The target is a type II toxin-antitoxin system RelE/ParE family toxin from Archaea.

Target sequence (residues named without a prefix): MYQVELTKLAKQFLKKLSQQNAELILKKVHTLRDNPFPKLKKLKGSKLWRLRIANYRAVIDVIISGKKIRVLRIGHRKNIY

Starting antibody Fv (heavy chain H:, light chain L:, each numbered sequentially): VH: QVQLVQSGAEVKKPGASVKVSCKGSGYFYTFDFIHWVRQAPGQRLEWIGEIVPVFDLDYYNQKFKGRVTLTVDISASTAYMELSSLRSEDTAVYYCARTNEELIKYRAMDVWGQGTLVTVSS VL: DVVMTQSPLSLPVTPGEPASISCRSSQSVVNSNGINILNWYLQKPGQSPQLLIYGASNRLSGVPDRFSGSGSGTDFTLKISRVEAEDVGVYYCMQGLQKPPTFGQGTKVEIK

A model of the two together, with the target as the first chain:
């Protein structure tokens, strides 16, 4: 099972959201612990991955050797890239 | 059965700090919220803040901003609440409480610790 | 902060008779999906609070069916169809929609 870590930047974004929207993102991110890859798309030209959560996107680094998933940042789909 | 067991009662002087522990049975590997709530004598319950242990993500009631720190030790299955710059009005029973994954949208607290009396007196 | 107002604050009851507790919020506690984020707790003498009802009307597993919750928006009711001696204590409503979550003043139910 993968461990999920939030960076400070990801946490700051979540703290600005309504309770409902933060919960939505946290629930989706939590599902990555069991089986991350079907839910992720690789970003072109990058080692990083993307997770879609309704109108939000998370930029994710998967560290396979340590079974860690780092959520590097979260944003609205229009602003994340 | 999930249980939350809190540290014992504390007597503090004004200006001091207190750190209350809340030990849970193994559930810090799941997606739960740990809340801290206090009850002054004869008063209503007052929410202090919450932490999401698996993400180490904390939220605070603005009333306590700058005086409260919530932390977790995943390996010990223990949550902590530290309250600084204590005043006599901080005398209360302090509870930790859990919201399990199914109840998150309601913020309903389905398991409560036994409470920790913190007395602040000169 | 959302102010939660309970009535009555003291409710003496005869065993076997019904009891009704009102909870009113200063703002709607309905989320964007139409769900009432309103919970009820019982704090028995000398004990920690215990959850009875979540989402206005859902009984937590293990809570007797004599407890029922109803209401929406800003007005909510907890009913006990036949009060038993074990039901004495202070009942609190709580809204969880807005931060900070807030509790009512409590309603002390006691046997007369």
């Amino acid at each position: 099972m993968y461990q999920v870590e939030l960076t400070k930047l990801a946490k700051q974004f979540l703290k600005k959201l309504s309770q409902q929207n933060a919960e939505l993102i946290l629930k989706k991110v939590h599902t990555l612990r069991d089986n991350p890859f079907p839910k992720l798309k690789k970003l072109k030209g990058s080692k990083l991955w993307r997770l879609r959560i309704a109108n939000y996107r998370a930029v994710i680094d998967v560290i396979i050797s340590g079974k860690k998933i780092r959520v590097l940042r979260i944003g609205h789909r229009k602003n994340i890239y | 059965q999930v249980q939350l067991v809190q540290s014992g009662a504390e007597v503090k002087k004004p200006g001091a700090s207190v750190k209350v522990s809340c030990k849970g049975s193994g559930y810090f590997y799941t997606f739960d919220f740990i809340h801290w709530v206090r009850q002054a004598p004869g008063q209503r319950l007052e929410w202090i803040g919450e932490i999401v242990p698996v993400f180490d993500l904390d939220y605070y009631n603005q009333k306590f901003k700058g005086r409260v720190t919530l932390t977790v030790d995943i390996s010990a299955s223990t949550a902590y609440m530290e309250l600084s710059s204590l005043r006599s009005e901080d005398t209360a029973v302090y509870y930790c409480a859990r919201t399990n994954e199914e109840l998150i949208k309601y913020r309903a607290m389905d398991v409560w610790g036994q409470g920790t009396l913190v007395t602040v007196s000169s | 902060d959302v102010v939660m107002t309970q009535s009555p604050l003291s409710l003496p009851v005869t065993p076997g008779e019904p009891a009704s507790i009102s909870c009113r919020s200063s703002q709607s506690v309905v989320n964007s999906n139409g769900i009432n984020i309103l919970n009820w707790y019982l704090q028995k003498p000398g004990q920690s609070p215990q959850l009875l009802i979540y989402g206005a009307s859902n009984r937590l597993s293990g809570v007797p069916d004599r407890f029922s919750g109803s209401g929406s928006g800003t007005d909510f009711t907890l009913k006990i169809s036949r009060v038993e001696a074990e039901d004495v204590g202070v009942y609190y409503c709580m809204q969880g929609l807005q931060k900070p979550p807030t509790f009512g003043q409590g309603t002390k139910v006691e046997i007369k």

All structures and shifts in binding described here are computed, not measured.

## Trial 1

H:L57, in CDR-H2, rests against K11 and L26 of the target. What does a change of L to Y at position H:57 do?

Result: The variant is a far poorer predicted binder than the starting design. It cannot be placed reliably on the target, so its contacts are unknown. A bulky ring with a polar tip may not fit where leucine meets L26 and the hydrocarbon stem of K11.

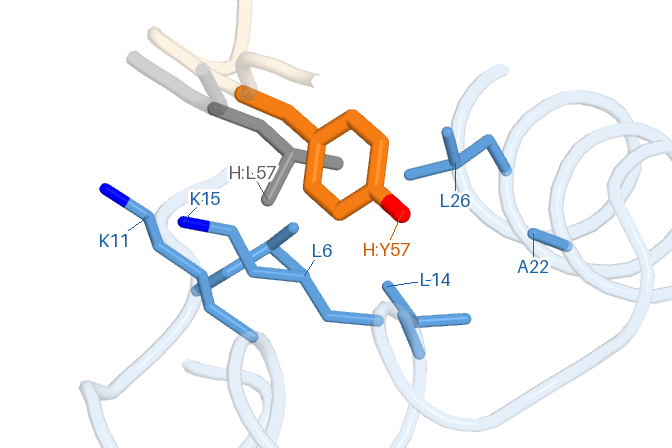
L to Y at position H:57, with the old side chain gray, the new one orange and target residues, including K11 and L26, blue. These views use one predicted model apiece and draw its polar contacts as dashes; the text goes by what most predictions agree on, which may be fewer bonds.

## Trial 2

Next to H:L57, which touches K11 and L26, H:D58 forms a salt bridge and a backbone hydrogen bond with K15. How does L to F at position H:57 fare together with D to M at position H:58?

Result: The pair is computed to be strongly unfavorable, and no dependable binding geometry emerges. Another aromatic ring at H:57 could crowd the site, and methionine cannot form a salt bridge, but the two effects cannot be separated.

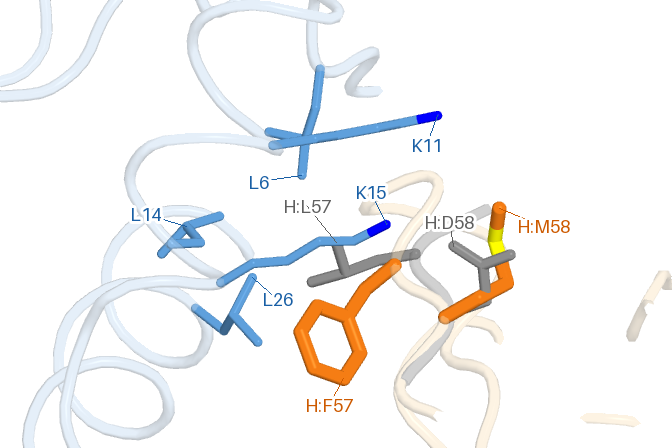
L to F at position H:57 and D to M at position H:58, overlaid on the earlier pose near K11, K15 and L26.

## Trial 3

H:Y29, in CDR-H1, only grazes R33. What follows from Y to F at position H:29?

Result: Predicted binding is about the same, and the starting design stays. Phenylalanine makes no lasting target contact, which suggests that the tyrosine hydroxyl contributes little.

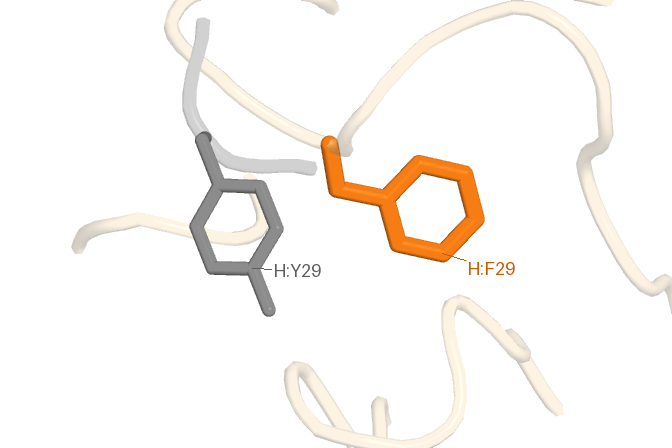
Y to F at position H:29, with the old binder overlaid on the new pose and no target residue close enough to draw.

## Trial 4

H:F31, in CDR-H1, lies against the helical residues L26, K27 and H30. What is the effect of F to L at position H:31?

Result: This is a better predicted binder and becomes the best design so far. Leucine keeps the same partners, while new packing appears between H:F33 and L26, H:E101 and K27, and H:K105 and E23. A smaller hydrophobic side chain may let the neighboring loops settle closer to the helix.

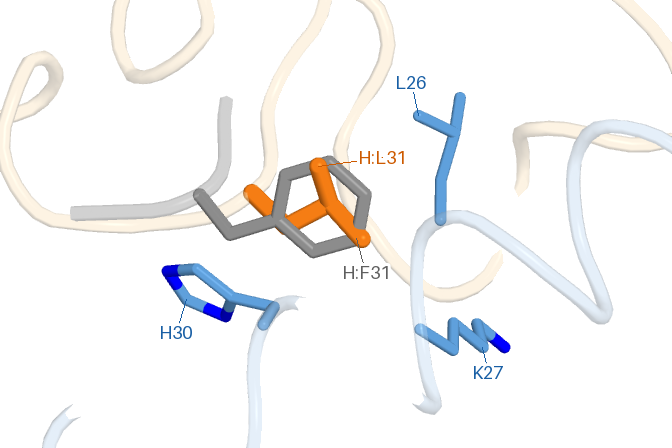
F to L at position H:31, beside L26, K27 and H30.

## Trial 5

H:Y29 now brushes H30 and R33. How does the design respond to Y to W at position H:29?

Result: The change is computed to be roughly neutral and is not kept. Tryptophan makes backbone hydrogen bonds to H30 and R33, but these bring no evident gain.

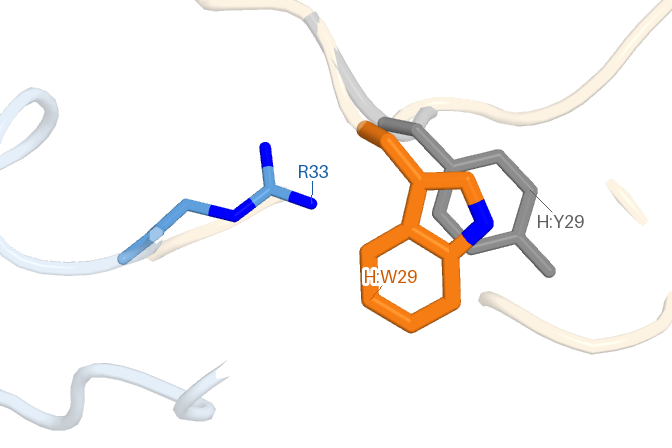
Y to W at position H:29, near R33.

## Trial 6

In CDR-H3, H:E101 sits against K27, while H:R107 lies along Q19 and hydrogen bonds to it. What happens with E to W at position H:101 plus R to Q at position H:107?

Result: Together they give a much poorer predicted binder. Tryptophan hardly reaches K27, and glutamine touches Q19 without the hydrogen bond. Also lost are the contacts of H:F33 with L26 and H:K105 with E23, and a hydrogen bond from L:N31 to Q20. Either change could be behind this wider loosening.

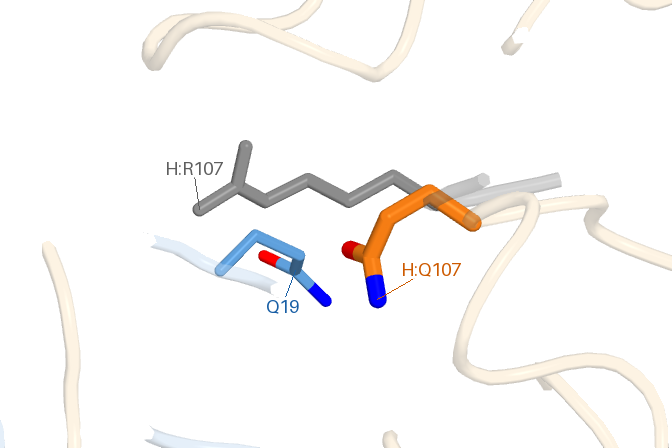
R to Q at position H:107, beside Q19.

## Trial 7

H:D32, in CDR-H1, has no consistent contact with the target. What comes of D to Q at position H:32?

Result: The change is computed to be favorable and is carried forward. Glutamine makes no stable contact either, but H:Y29 now leans on R33 and H:V54 on H30, while H:L57 loses L26. The benefit is probably indirect, perhaps because removing the charge alters how the loop sits.

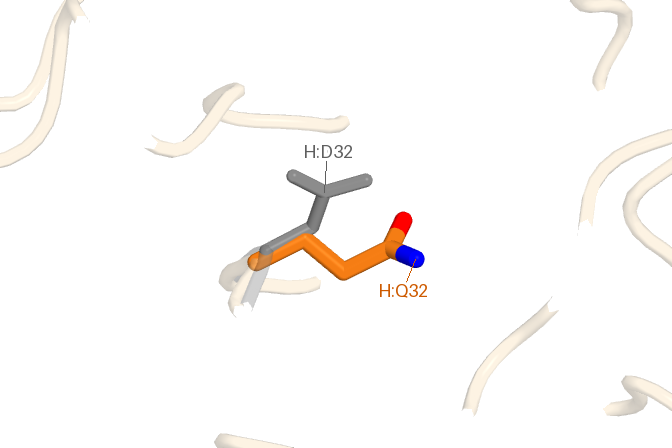
D to Q at position H:32, with no target residue near enough to show.

## Trial 8

H:R107 still lies along Q19 and hydrogen bonds to it. What does R to A at position H:107 do?

Result: The variant is a far poorer predicted binder than the best design so far. Alanine loses touch with the target, and H:K105 no longer packs against E23. L:K99 gains a hydrogen bond to Q19 and H:L57 regains L26, but these apparently cannot replace arginine's long, charged side chain.

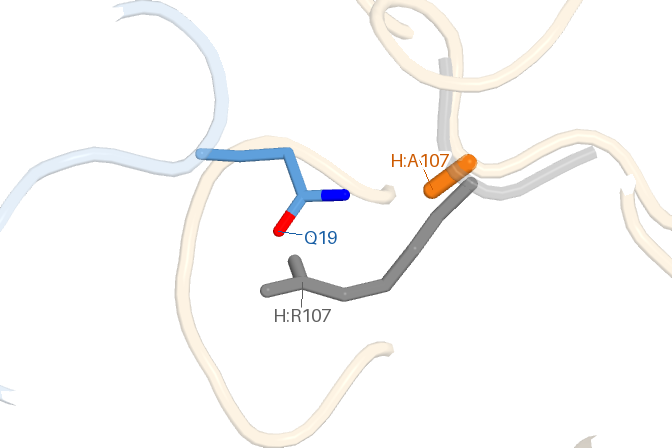
R to A at position H:107, near Q19.

## Trial 9

Starting from the same arginine and its contacts with Q19, how does R to S at position H:107 compare with the best design so far?

Result: Serine is computed to be unfavorable, so arginine stays. The new residue only skims Q19, and L:K99 again picks up a hydrogen bond there. Polarity alone seems insufficient without arginine's reach or charge.

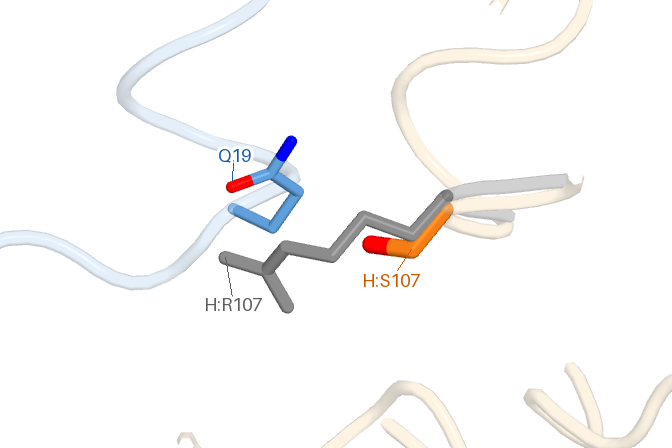
R to S at position H:107, near Q19.

## Trial 10

H:F33, in CDR-H1, rests on L26. What is the outcome of F to N at position H:33?

Result: A much poorer predicted binder results, with a placement too uncertain to assign contacts. A small polar amide is probably a poor substitute for the ring, whether in covering L26 or in supporting the antibody's own loops.

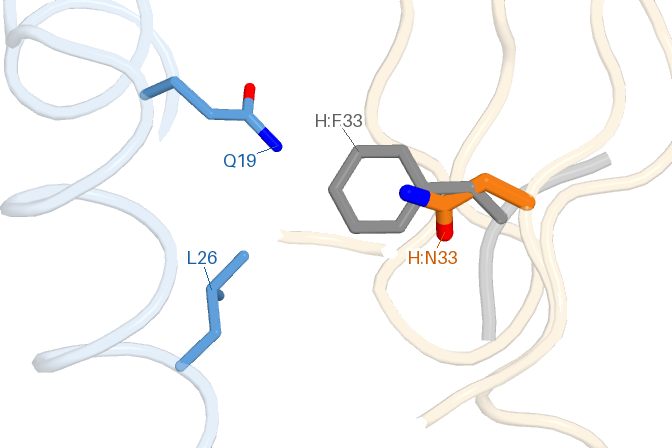
F to N at position H:33, with Q19 and L26.

## Trial 11

H:I104, in CDR-H3, touches Q19 and E23 and makes a backbone hydrogen bond to Q19. L:S32, in CDR-L1, hydrogen bonds to Q20. What do I to V at position H:104 and S to F at position L:32 do together?

Result: The combination is computed to be unfavorable. Valine touches E23 and K27 but leaves Q19, while phenylalanine lies against Q20 with a backbone hydrogen bond. H:L57, L:G96 and L:K99 gain contacts, whereas H:Y29, H:F33 and H:E101 lose packing. The interface appears to shift, and neither change can be blamed alone.

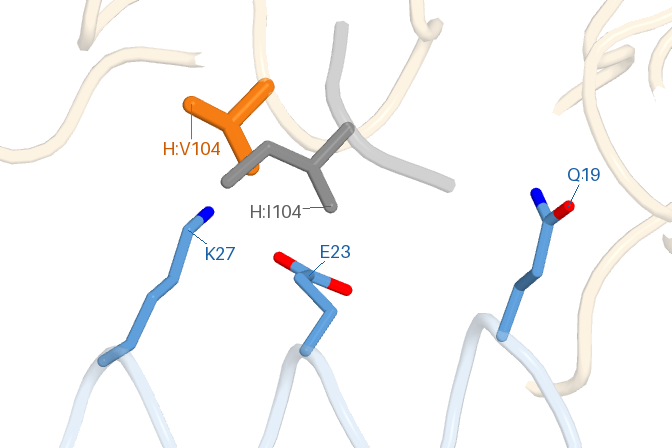
I to V at position H:104, among Q19, E23 and K27.

## Trial 12

H:D56, in CDR-H2, makes a backbone hydrogen bond to K11, and L:P101, in CDR-L3, has no regular target partner. What follows from D to N at position H:56 with P to H at position L:101?

Result: The variant is a better predicted binder, and both changes are kept. Asparagine preserves the bond to K11, and histidine just brushes Q19. Elsewhere, H:R107 gains packing and a salt bridge with E23, H:L57 trades K15 for L26, and H:L31 and H:F33 lose L26. The new salt bridge may explain the gain, though neither change can be credited separately.

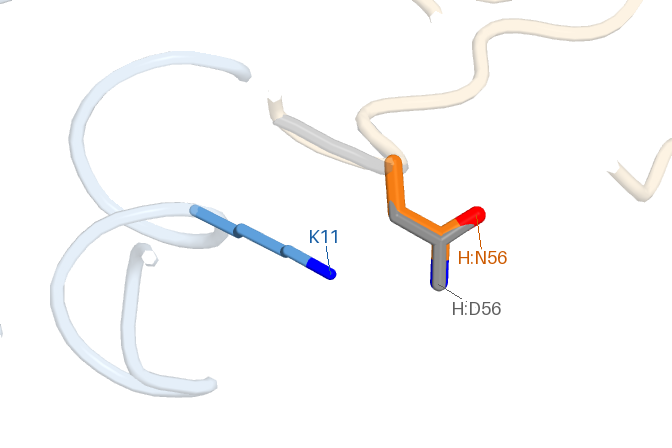
D to N at position H:56, beside K11.

## Trial 13

H:Y29 now lies against R33 and makes a backbone hydrogen bond to H30. What is the effect of Y to H at position H:29?

Result: Predicted binding is essentially unchanged, so tyrosine stays. Histidine keeps those contacts and adds a backbone hydrogen bond to R33. Backbone bonds need no particular side chain, which may be why the rings tried here perform alike.

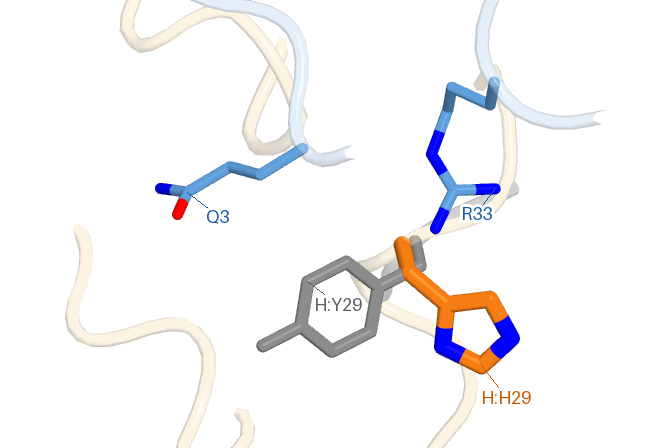
Y to H at position H:29, near Q3 and R33.

## Trial 14

H:I104 now rests against E23. How does I to Y at position H:104 fare?

Result: Tyrosine makes the design a poorer predicted binder. It still touches E23, and H:L31 regains L26, so the contacts do not explain the loss.

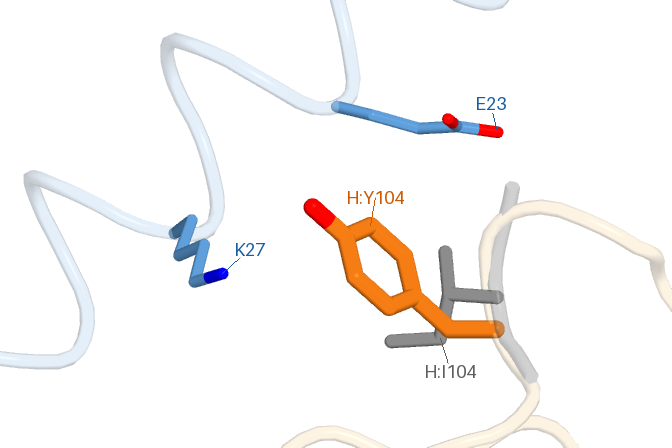
I to Y at position H:104, beside E23 and K27.

## Trial 15

H:L31 sits against K27 and H30. What happens with L to S at position H:31?

Result: This change is computed to be strongly unfavorable. Serine retains only a glancing contact with H30. H:Y29 loses its bond to H30 and its packing against R33, and H:F55 loses V29. Although leucine outperforms the larger phenylalanine, the position seems to need enough hydrophobic bulk to keep its neighbors seated.

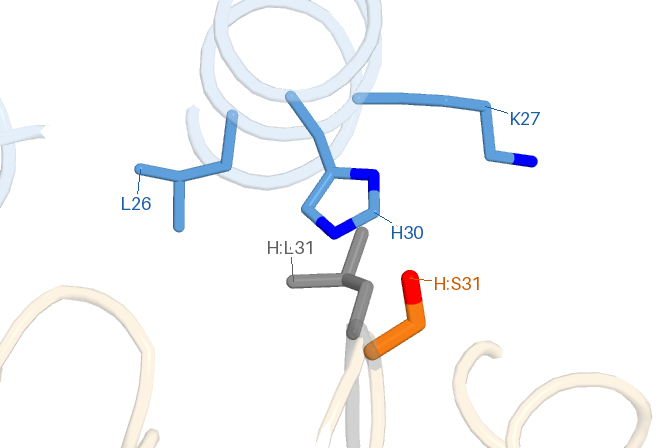
L to S at position H:31, with L26, K27 and H30.

## Trial 16

H:L31 touches K27 and H30, while L:G96, in CDR-L3, makes a backbone hydrogen bond to Q19. What comes of L to G at position H:31 together with G to I at position L:96?

Result: The variant is a far poorer predicted binder. Glycine has no persistent target contact, while isoleucine keeps the bond to Q19. H:T30 now engages H30 and H:F33 meets E23, but H:Y29 loses its hold on H30 and R33, and H:V54 leaves H30. Given the serine result, losing leucine is a likely cause, though the light chain change may contribute.

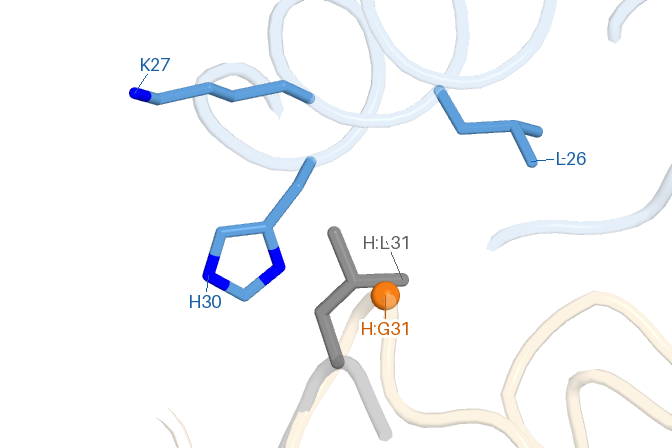
L to G at position H:31, with L26, K27 and H30.

## Trial 17

H:D58 holds K15 through a salt bridge and a backbone hydrogen bond. What does D to Y at position H:58 do?

Result: It is computed to be unfavorable. The backbone bond survives but the salt bridge disappears, while H:L57 gains contact with K15 and H:V54 loses R33. A negative charge opposite this lysine probably matters.

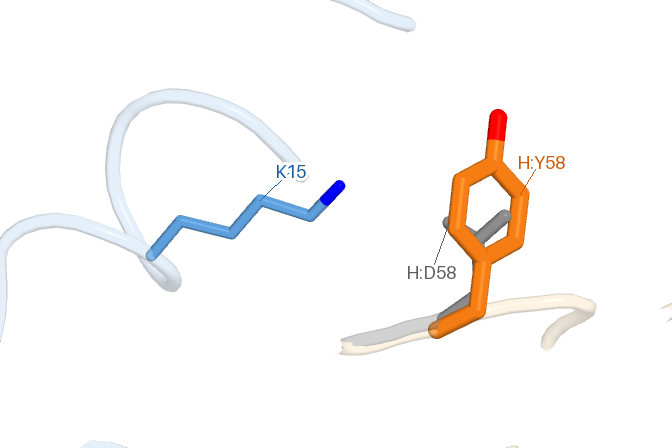
D to Y at position H:58, beside K15.

## The overall best design

The design from trial 12 is the best overall, a far better predicted binder than the start, with a confidently modelled interface. It carries F to L at position H:31, D to Q at position H:32, D to N at position H:56 and P to H at position L:101.

Final sequence: VH: QVQLVQSGAEVKKPGASVKVSCKGSGYFYTLQFIHWVRQAPGQRLEWIGEIVPVFNLDYYNQKFKGRVTLTVDISASTAYMELSSLRSEDTAVYYCARTNEELIKYRAMDVWGQGTLVTVSS VL: DVVMTQSPLSLPVTPGEPASISCRSSQSVVNSNGINILNWYLQKPGQSPQLLIYGASNRLSGVPDRFSGSGSGTDFTLKISRVEAEDVGVYYCMQGLQKPHTFGQGTKVEIK

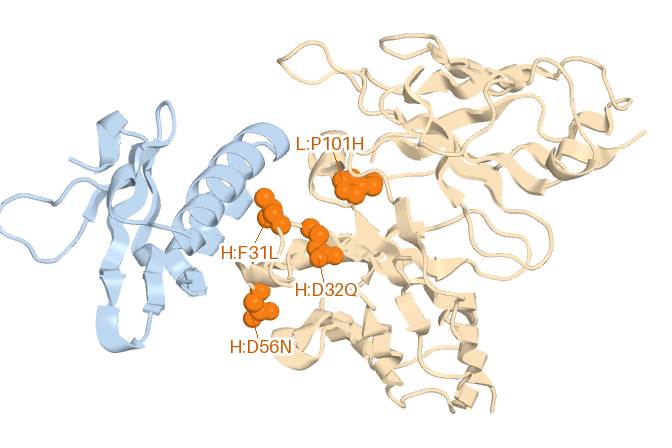
The whole final complex, with the target pale blue, the binder pale orange and side chains that differ from the start as orange spheres.

## What this target wants from a binder

The predictions favor medium-sized hydrophobic side chains against this mostly helical site: leucine at H:31, facing K27 and H30, and at H:57, facing K11 and L26. H:F55 covers V4, L6, L26, V29 and H30, although no trial tests it. Isoleucine is preferred to tyrosine at H:104, beside E23, and phenylalanine to asparagine at H:33.

Around this packing, the predictions favor complementary charge and hydrogen bonding: aspartate at H:58 for K15, and arginine at H:107 to reach Q19 and E23. The light chain adds hydrogen bonds, from L:S32 and L:N33 to Q20 and from L:G96 and L:K99 to Q19. Glutamine is favored over aspartate at H:32, while H:N56 and L:H101 are supported only as a pair. H:29 tolerates several kinds of ring.

The predictions argue against aromatic bulk at H:57 or H:104, very small residues at H:31, a small polar residue at H:33, shortening H:R107, and removing the charge of H:D58.